# Tuning a minibinder against TsaE

TsaE is a bacterial protein that helps make threonylcarbamoyladenosine, a tRNA modification. The site considered here combines an exposed strand edge with neighbouring loops and glutamate-rich helices.

Target sequence: MHLQLHTTSPEETEAYGARLARVLQPRTIVGLVGDLGAGKTCFVRGLATGLGIAPDEVHSPTFTLIAEYPGGRLPLYHIDLYRLEGAAIEELGLEEYLFGAGVSAIEWFRFLPSELMPEYMLVTIAFGAGDDERVLTFSARGERYEHILRALMSSRSSEET

Starting minibinder, 87 residues: MTRERNERRFEAALRLVRRLADREDPDAEWEVTVTRTPVPSIPQVRLELPERSPDRVEVRLYVEDRDADGRPVYYLYTFIARKIGRR

A model of the two together, with the target as the first chain:
């Protein structure tokens, strides 16, 4: 199941991260795919906002591989696999995060072995036509994540219950 | 709980630096040195991979522990693999 959206600013990209976060459940995996500068960290900042975590706490430090943000509705685990380039993934102890109670936001997701995660949400962020334009593609893998994606689409209609 | 988690994370970081060194040069012999440095606090960072070179691989692990009075203390574990020869 896929949903494709267009954004015209970093603020709009962040807002979609926040909207997704408001419908996330415990033990959620959000994979992020996109080139450097595409907006992956901007989207993670949005996730943090939607979880009630101060977005200015979310950085993309040069060397950080794993960061933990425990203070929101759900804990946020920000994992960036870029510097590993696919090596030694099994030595990270990712099971602690993937099977934990929080949201795992994983940049450079394509480096993860598929056997670690049969179900996930993938967010692909691509450059659009203009400098600030992005194309966000949400891809749900597994029934649980298809449900989450449908809930995201319903929250766009501004229906409150 | 905290002690067991810290031990698990320490062993994982040690395995990680060895695996990254073997990837860098599988024909080399690597020696791993581990240094524990007290730090005044830690950010929300747990694990870092600094720039590596052909003869040096580094992993950094930040941990929270407790002193004798039960107060939090913070350490940086630095795992450095250095090339010492060829197999």
């Amino acid at each position: 199941m896929h949903l494709q959206l267009h954004t015209t600013s970093p603020e709009e990209t962040e807002a979609y991260g926040a909207r997704l976060a408001r419908v996330l459940q415990p033990r959620t995996i959000v994979g992020l795919v996109g080139d450097l500068g595409a907006g992956k960290t901007c989207f993670v900042r949005g996730l943090a906002t939607g979880l009630g975590i101060a977005p200015d706490e979310v950085h993309s430090p040069t060397f950080t591989l794993i960061a933990e943000y425990p203070g929101g509705r759900l804990p946020l685990y920000h994992i960036d696999l870029y510097r590993l380039e696919g090596a030694a993934i099994e030595e990270l102890g990712l099971e602690e995060y993937l099977f934990g109670a929080g949201v795992s936001a994983i940049e450079w997701f394509r480096f993860l072995p598929s056997e670690l995660m049969p179900e996930y949400m993938l967010v692909t962020i691509a450059f659009g036509a203009g400098d600030d334009e992005r194309v966000l593609t949400f891809s749900a893998r597994g029934e649980r994540y298809e449900h989450i994606l449908r809930a995201l689409m319903s929250s766009r209609s501004s229906e409150e219950t | 709980m905290t002690r067991e988690r810290n031990e698990r994370r320490f062993e994982a970081a040690l395995r990680l630096v060895r695996r990254l060194a073997d990837r860098e040069d599988p024909d080399a012999e690597w020696e791993v040195t581990v240094t524990r440095t007290p730090v005044p606090s830690i950010p929300q960072v747990r694990l870092e991979l600094p720039e590596r070179s052909p003869d040096r691989v580094e992993v950094r692990l930040y941990v929270e522990d407790r002193d004798a009075d039960g107060r939090p203390v913070y350490y940086l574990y630095t795992f450095i693999a250095r090339k010492i020869g060829r197999r």

The binder's second strand pairs with the target's edge, from Phe63 to Glu68, while its first helix lies across target Leu84, Glu91 and Leu92. Nothing was assayed: all structures and binding effects are a model's predictions. Each round modifies the current lead, the best design so far.

## Round 1: leucine 16 to histidine

Leu16, in the binder's first helix, rests against target Glu91 and Leu92. In the prediction, histidine seems to hurt binding and is dropped. No reliable complex emerges; perhaps a polar ring suits this greasy contact poorly.

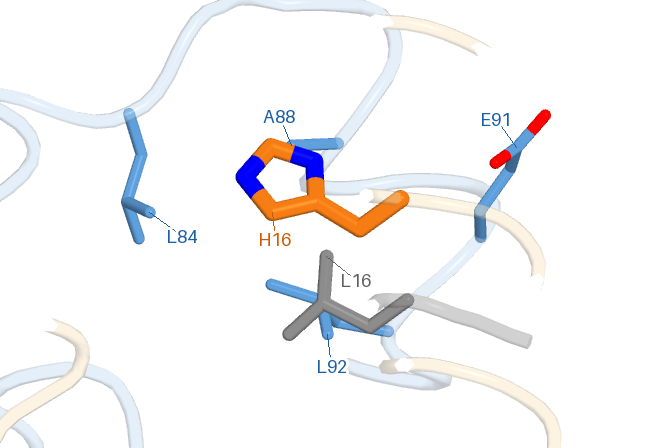
Leucine 16 to histidine near target Glu91 and Leu92, with the old side chain gray, the new orange and target residues blue. Dashes in these pictures mark polar contacts in a single prediction; a bond that most other predictions lack is treated as absent in the text.

## Round 2: arginine 46 to phenylalanine, glutamate 48 to asparagine

On the binder's pairing strand, Arg46 salt-bridges target Glu68, and Glu48 touches target Phe63. Under this variant, interaction is predicted to be disfavoured, so the lead stands. The binder's placement is uncertain. Losing the charge pair may matter, but neither substitution is isolated.

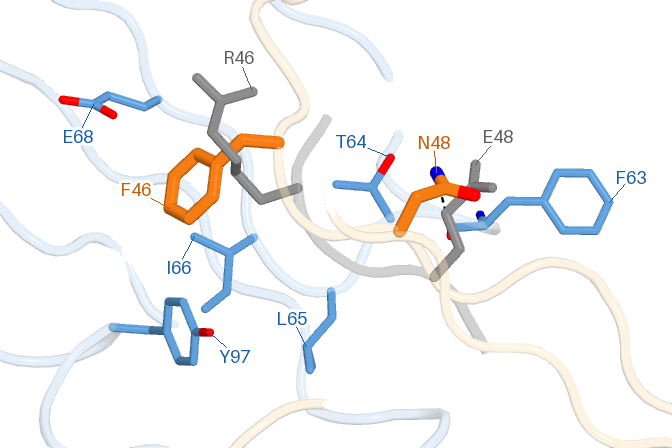
Arginine 46 to phenylalanine and glutamate 48 to asparagine, near target Phe63 and Glu68.

## Round 3: arginine 9 to leucine, glutamine 44 to proline

The binder's helical Arg9 engages target Glu68, Glu96 and Tyr97; its loop residue Gln44 meets target Glu57, Glu68 and Tyr69. With both substitutions, the modelled binder appears to match the current lead, which stays. Leu9 touches target Tyr97 and Pro44 target Pro70. New helix contacts may offset the lost polar bonds.

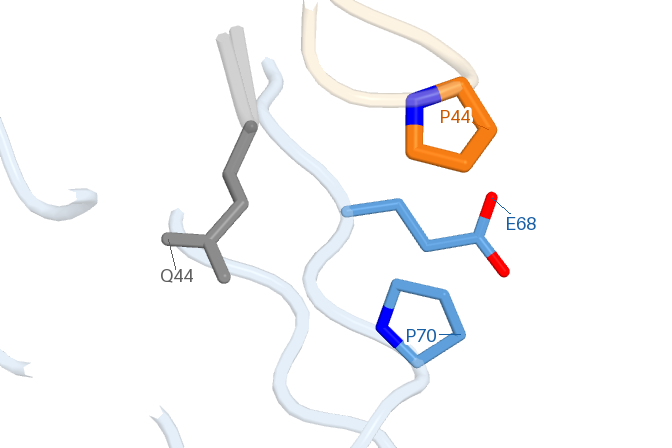
Glutamine 44 to proline near target Glu68 and Pro70, with the old binder overlaid on the new pose.

## Round 4: leucine 20 to glutamate, leucine 49 to tyrosine

Both binder leucines touch target Leu84, and Leu49, on the strand, also reaches target Leu65 and Arg83. The variant's predicted hold is weaker, and it is discarded. Its geometry is unresolved, though added charge or bulk could disrupt this hydrophobic cluster.

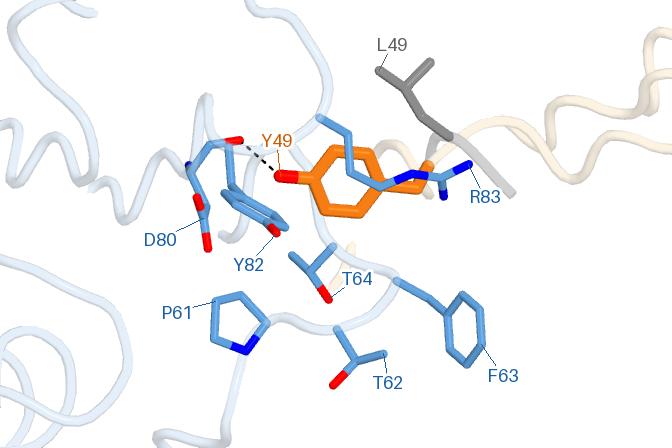
Leucine 49 to tyrosine near target Phe63 and Arg83.

## Round 5: leucine 16 to isoleucine, leucine 47 to glutamate

Binder Leu16 meets target Glu91 and Leu92, while Leu47 on the pairing strand lies against target Leu65 and Ile66. The pair seems to hurt predicted binding and is rejected. Without a dependable structure, burying a carboxylate at position 47 is only a suspected cause.

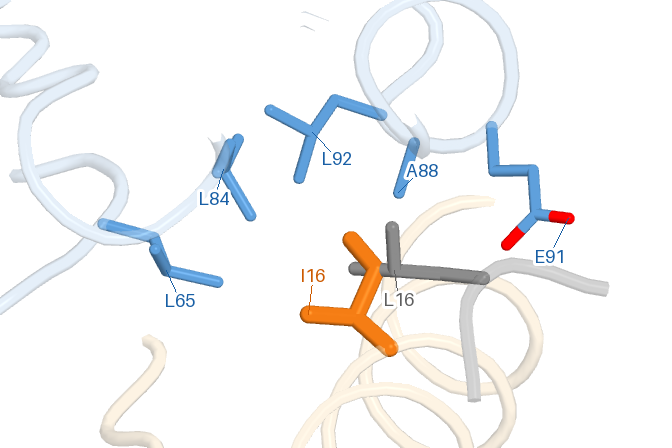
Leucine 16 to isoleucine near target Glu91 and Leu92.

## Round 6: proline 50 to isoleucine

Pro50, on the binder's strand, hydrogen-bonds through its backbone to target Arg83. With isoleucine, interaction is predicted to be strongly favoured, making this the current lead. Ile50 keeps that bond and adds contact with target Phe63, while binder Leu20 reaches target Ala87 and Ala88. Isoleucine suits strands and probably also helps by covering the aromatic ring.

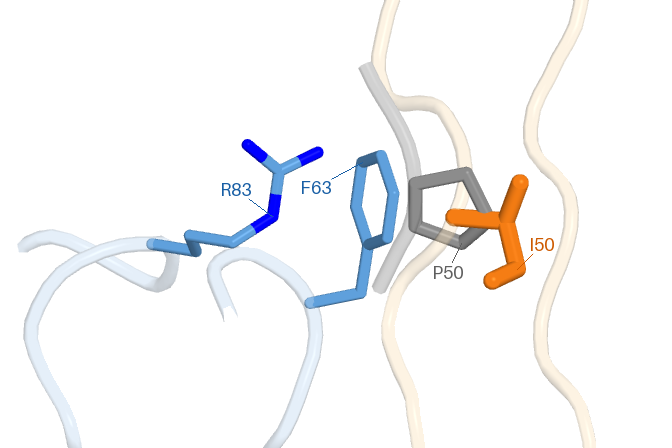
Proline 50 to isoleucine near target Phe63 and Arg83.

## Round 7: arginine 46 to asparagine

Binder Arg46 touches target Ile66 and salt-bridges Glu68. With asparagine in place, the modelled binder appears to underperform the current lead, so arginine stays. The Ile66 contacts survive, but the bridge becomes a hydrogen bond, suggesting that the charge matters.

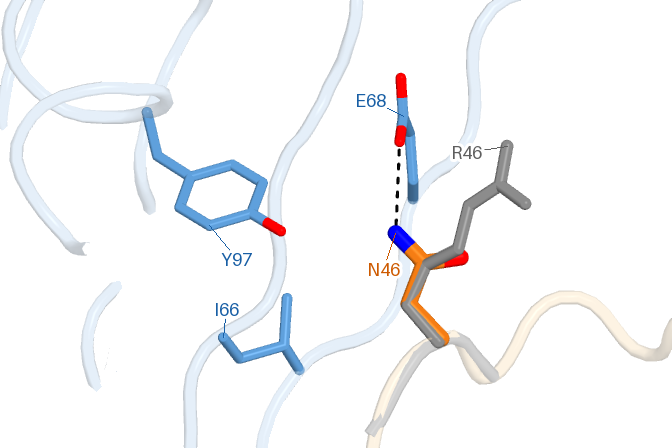
Arginine 46 to asparagine near target Ile66 and Glu68.

## Round 8: arginine 46 to tyrosine, glutamate 48 to arginine

Binder Arg46 pairs with target Glu68, and Glu48 leans on target Phe63. This variant's computed hold is far weaker, and it is dropped. Tyr46 hydrogen-bonds to target Tyr97 and Arg48 still touches Phe63. The missing salt bridge is again a suspect, though the charge reversal may contribute.

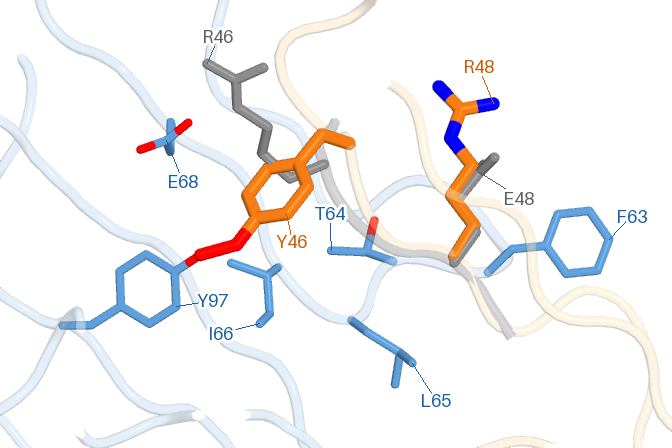
Arginine 46 to tyrosine and glutamate 48 to arginine, near target Phe63, Glu68 and Tyr97.

## Round 9: arginine 23 to leucine, isoleucine 50 to methionine

The binder's helical Arg23 touches target Ala87, and its Ile50 covers target Phe63. Together, the substitutions seem not to matter for predicted binding, and neither is kept. Leu23 only grazes Ala87, while Met50 preserves isoleucine's contacts. Both could be neutral, or their effects could cancel.

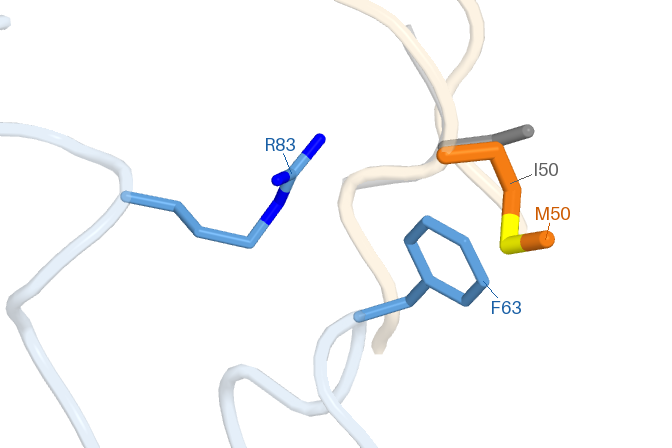
Isoleucine 50 to methionine near target Phe63 and Arg83.

## Round 10: glutamate 48 to methionine, glutamate 51 to alanine

On the binder's strand, Glu48 contacts target Phe63 and Glu51 brushes target Arg83. Interaction is expected to be essentially unaffected, so the lead stands. Met48 and Ala51 make the same contacts, suggesting neither carboxylate is essential.

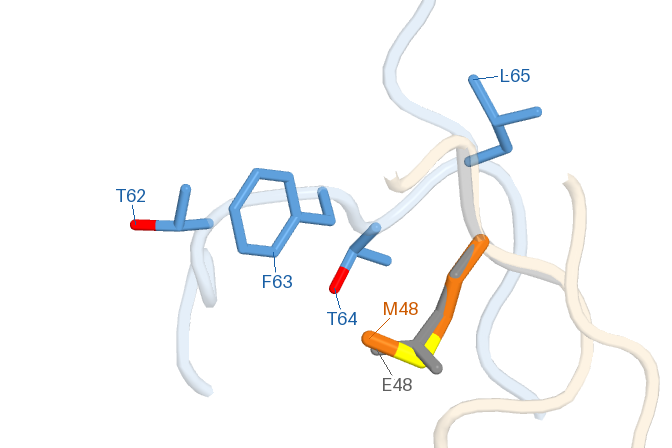
Glutamate 48 to methionine near target Phe63.

## Round 11: glutamine 44 to alanine, threonine 78 to valine

Binder Gln44 touches target Tyr69 and shares a backbone bond with Glu68; Thr78, in the binder's fourth strand, has no lasting target contact. With both substitutions, the binder is predicted to outbind the current lead and replaces it. The contacts are unchanged and do not explain the gain.

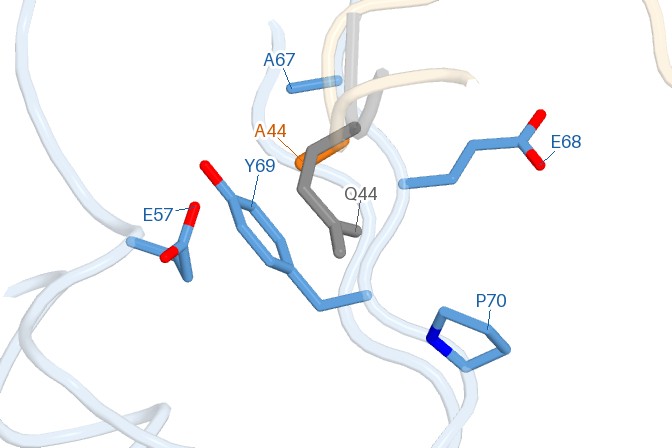
Glutamine 44 to alanine near target Glu68 and Tyr69.

## Round 12: leucine 16 to glutamine, isoleucine 50 to leucine

Binder Leu16 sits against target Glu91 and Leu92, and Ile50 against target Phe63. The predicted hold is far weaker, and both substitutions are rejected. No trustworthy arrangement results. Polarity at 16 would echo round 1, but Leu50 may share the blame.

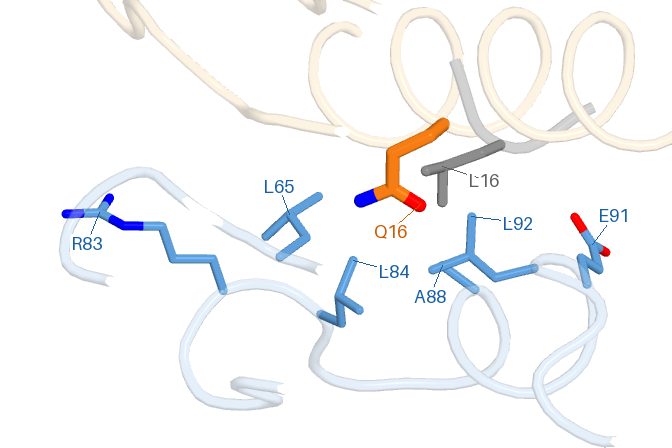
Leucine 16 to glutamine near target Glu91 and Leu92.

## Round 13: alanine 44 to arginine, arginine 52 to aspartate

Binder Ala44 touches target Tyr69, while Arg52 on the pairing strand bonds to the target backbone at Arg83 and Leu84. The pair seems to hurt modelled binding and is dropped. Arg44 and Asp52 form salt bridges to target Glu57 and Arg83, respectively. These may not repay the hydrogen bonds lost from binder positions 50 and 52.

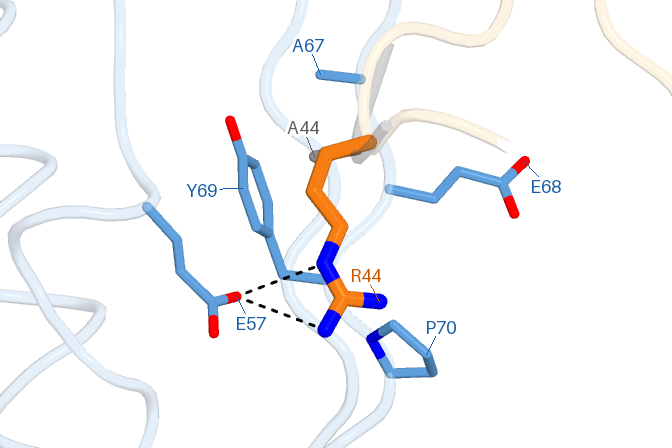
Alanine 44 to arginine near target Glu57 and Tyr69.

## Round 14: alanine 44 to glycine, leucine 47 to valine

Binder Ala44 meets target Tyr69, and Leu47 meets target Leu65 and Ile66. Interaction is predicted to be disfavoured, so the lead stays. Val47 keeps its partners, but Gly44 loses Tyr69 and binder Leu16 loses target Leu92. Smaller side chains plausibly loosen the fit.

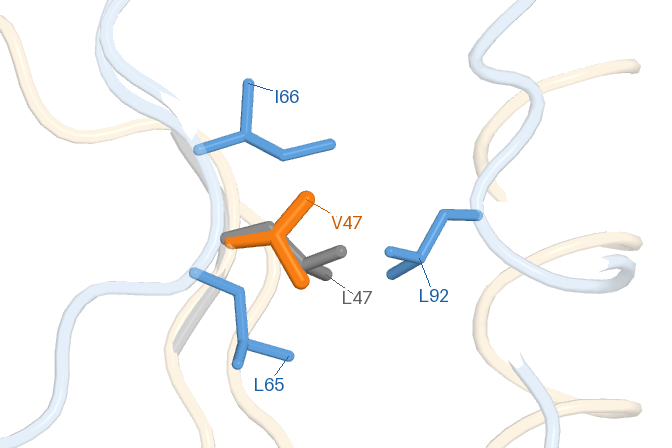
Leucine 47 to valine near target Leu65, Ile66 and Leu92.

## Round 15: arginine 9 to lysine, leucine 20 to isoleucine

Binder Arg9 engages target Glu68, Glu96 and Tyr97; Leu20 touches target Leu84 and Ala88. With these substitutions, the modelled binder appears to underperform the current lead and is set aside. Lys9 retains only Glu68, and Ile20 only Leu84, so even conservative changes may sacrifice useful reach.

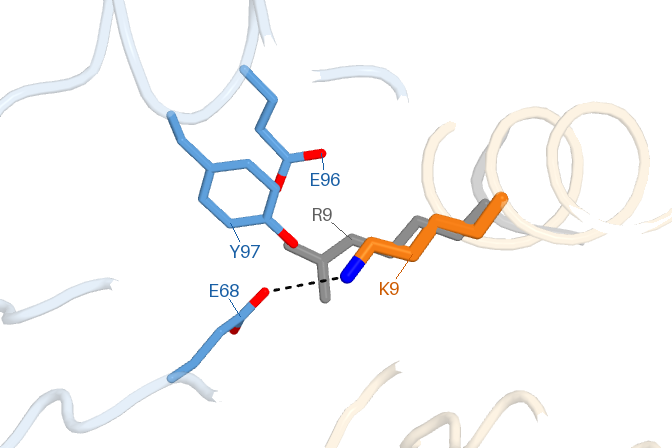
Arginine 9 to lysine near target Glu68, Glu96 and Tyr97.

## Round 16: methionine 1 to serine, arginine 23 to leucine

The binder's terminal Met1 has no persistent target contact, and its Arg23 touches target Ala87. The variant's predicted hold is far stronger, and both substitutions are kept.

Ser1 gains no stable contact, and Leu23 skims target Ala87 and Ala88. Binder Arg8 takes over target Glu96 from Arg9, while binder Arg15 and Arg19 add contacts with target Glu91 and Ala88. The helix may settle better, but Leu23 brought no net gain alongside Met50 in round 9, so neither substitution earns sole credit.

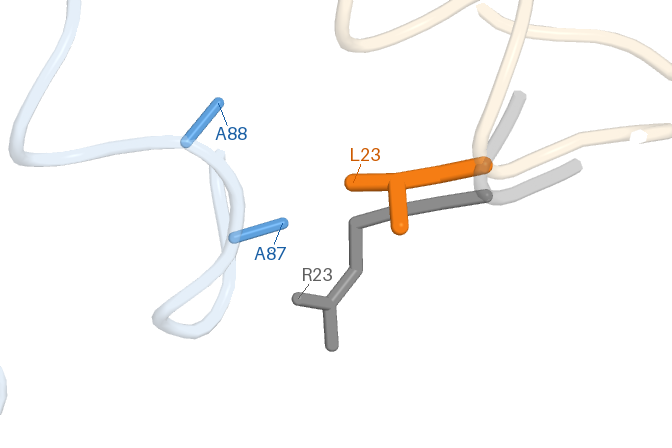
Arginine 23 to leucine near target Ala87 and Ala88.

## What TsaE wants from a binder

The best design carries Ser1, Leu23, Ala44, Ile50 and Val78. It has a confidently modelled interface and is predicted to bind far better than the start.

Final sequence: STRERNERRFEAALRLVRRLADLEDPDAEWEVTVTRTPVPSIPAVRLELIERSPDRVEVRLYVEDRDADGRPVYYLYVFIARKIGRR

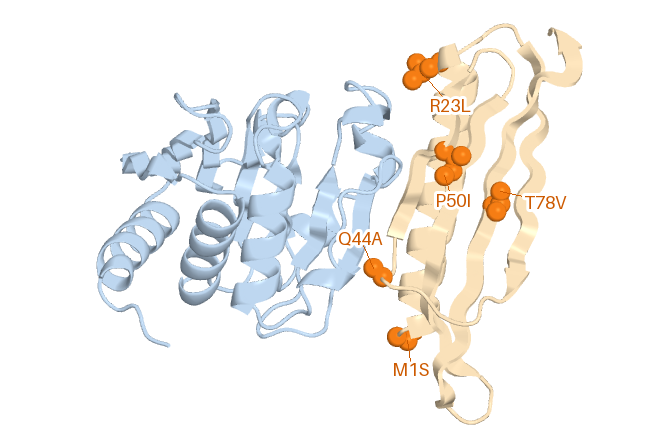
The final complex, with the target pale blue, the binder pale orange and side chains that differ from the start as orange spheres.

The predictions favour a binder strand paired with the target's edge and lined with hydrophobic side chains: Leu47 against target Leu65 and Ile66, Leu49 against target Leu65 and Arg83, and, most clearly, Ile50 over target Phe63. On the binder's helix, they favour leucines at 16 and 20, with arginines facing target Glu68, Glu91 and Glu96. Binder Arg46 fares better than every replacement tried, although in the final model it touches target Ala67 and leaves the Glu68 bridges to binder Arg5 and Arg9. Alanine suffices at binder position 44, and 48 and 51 show some tolerance.

The predictions discourage polar residues at binder position 16. On the weaker evidence of paired substitutions, they also discourage placing acids at 20 or 47, enlarging 49, shrinking Ala44 and Leu47, and trading hydrogen bonds around target Arg83 for new salt bridges.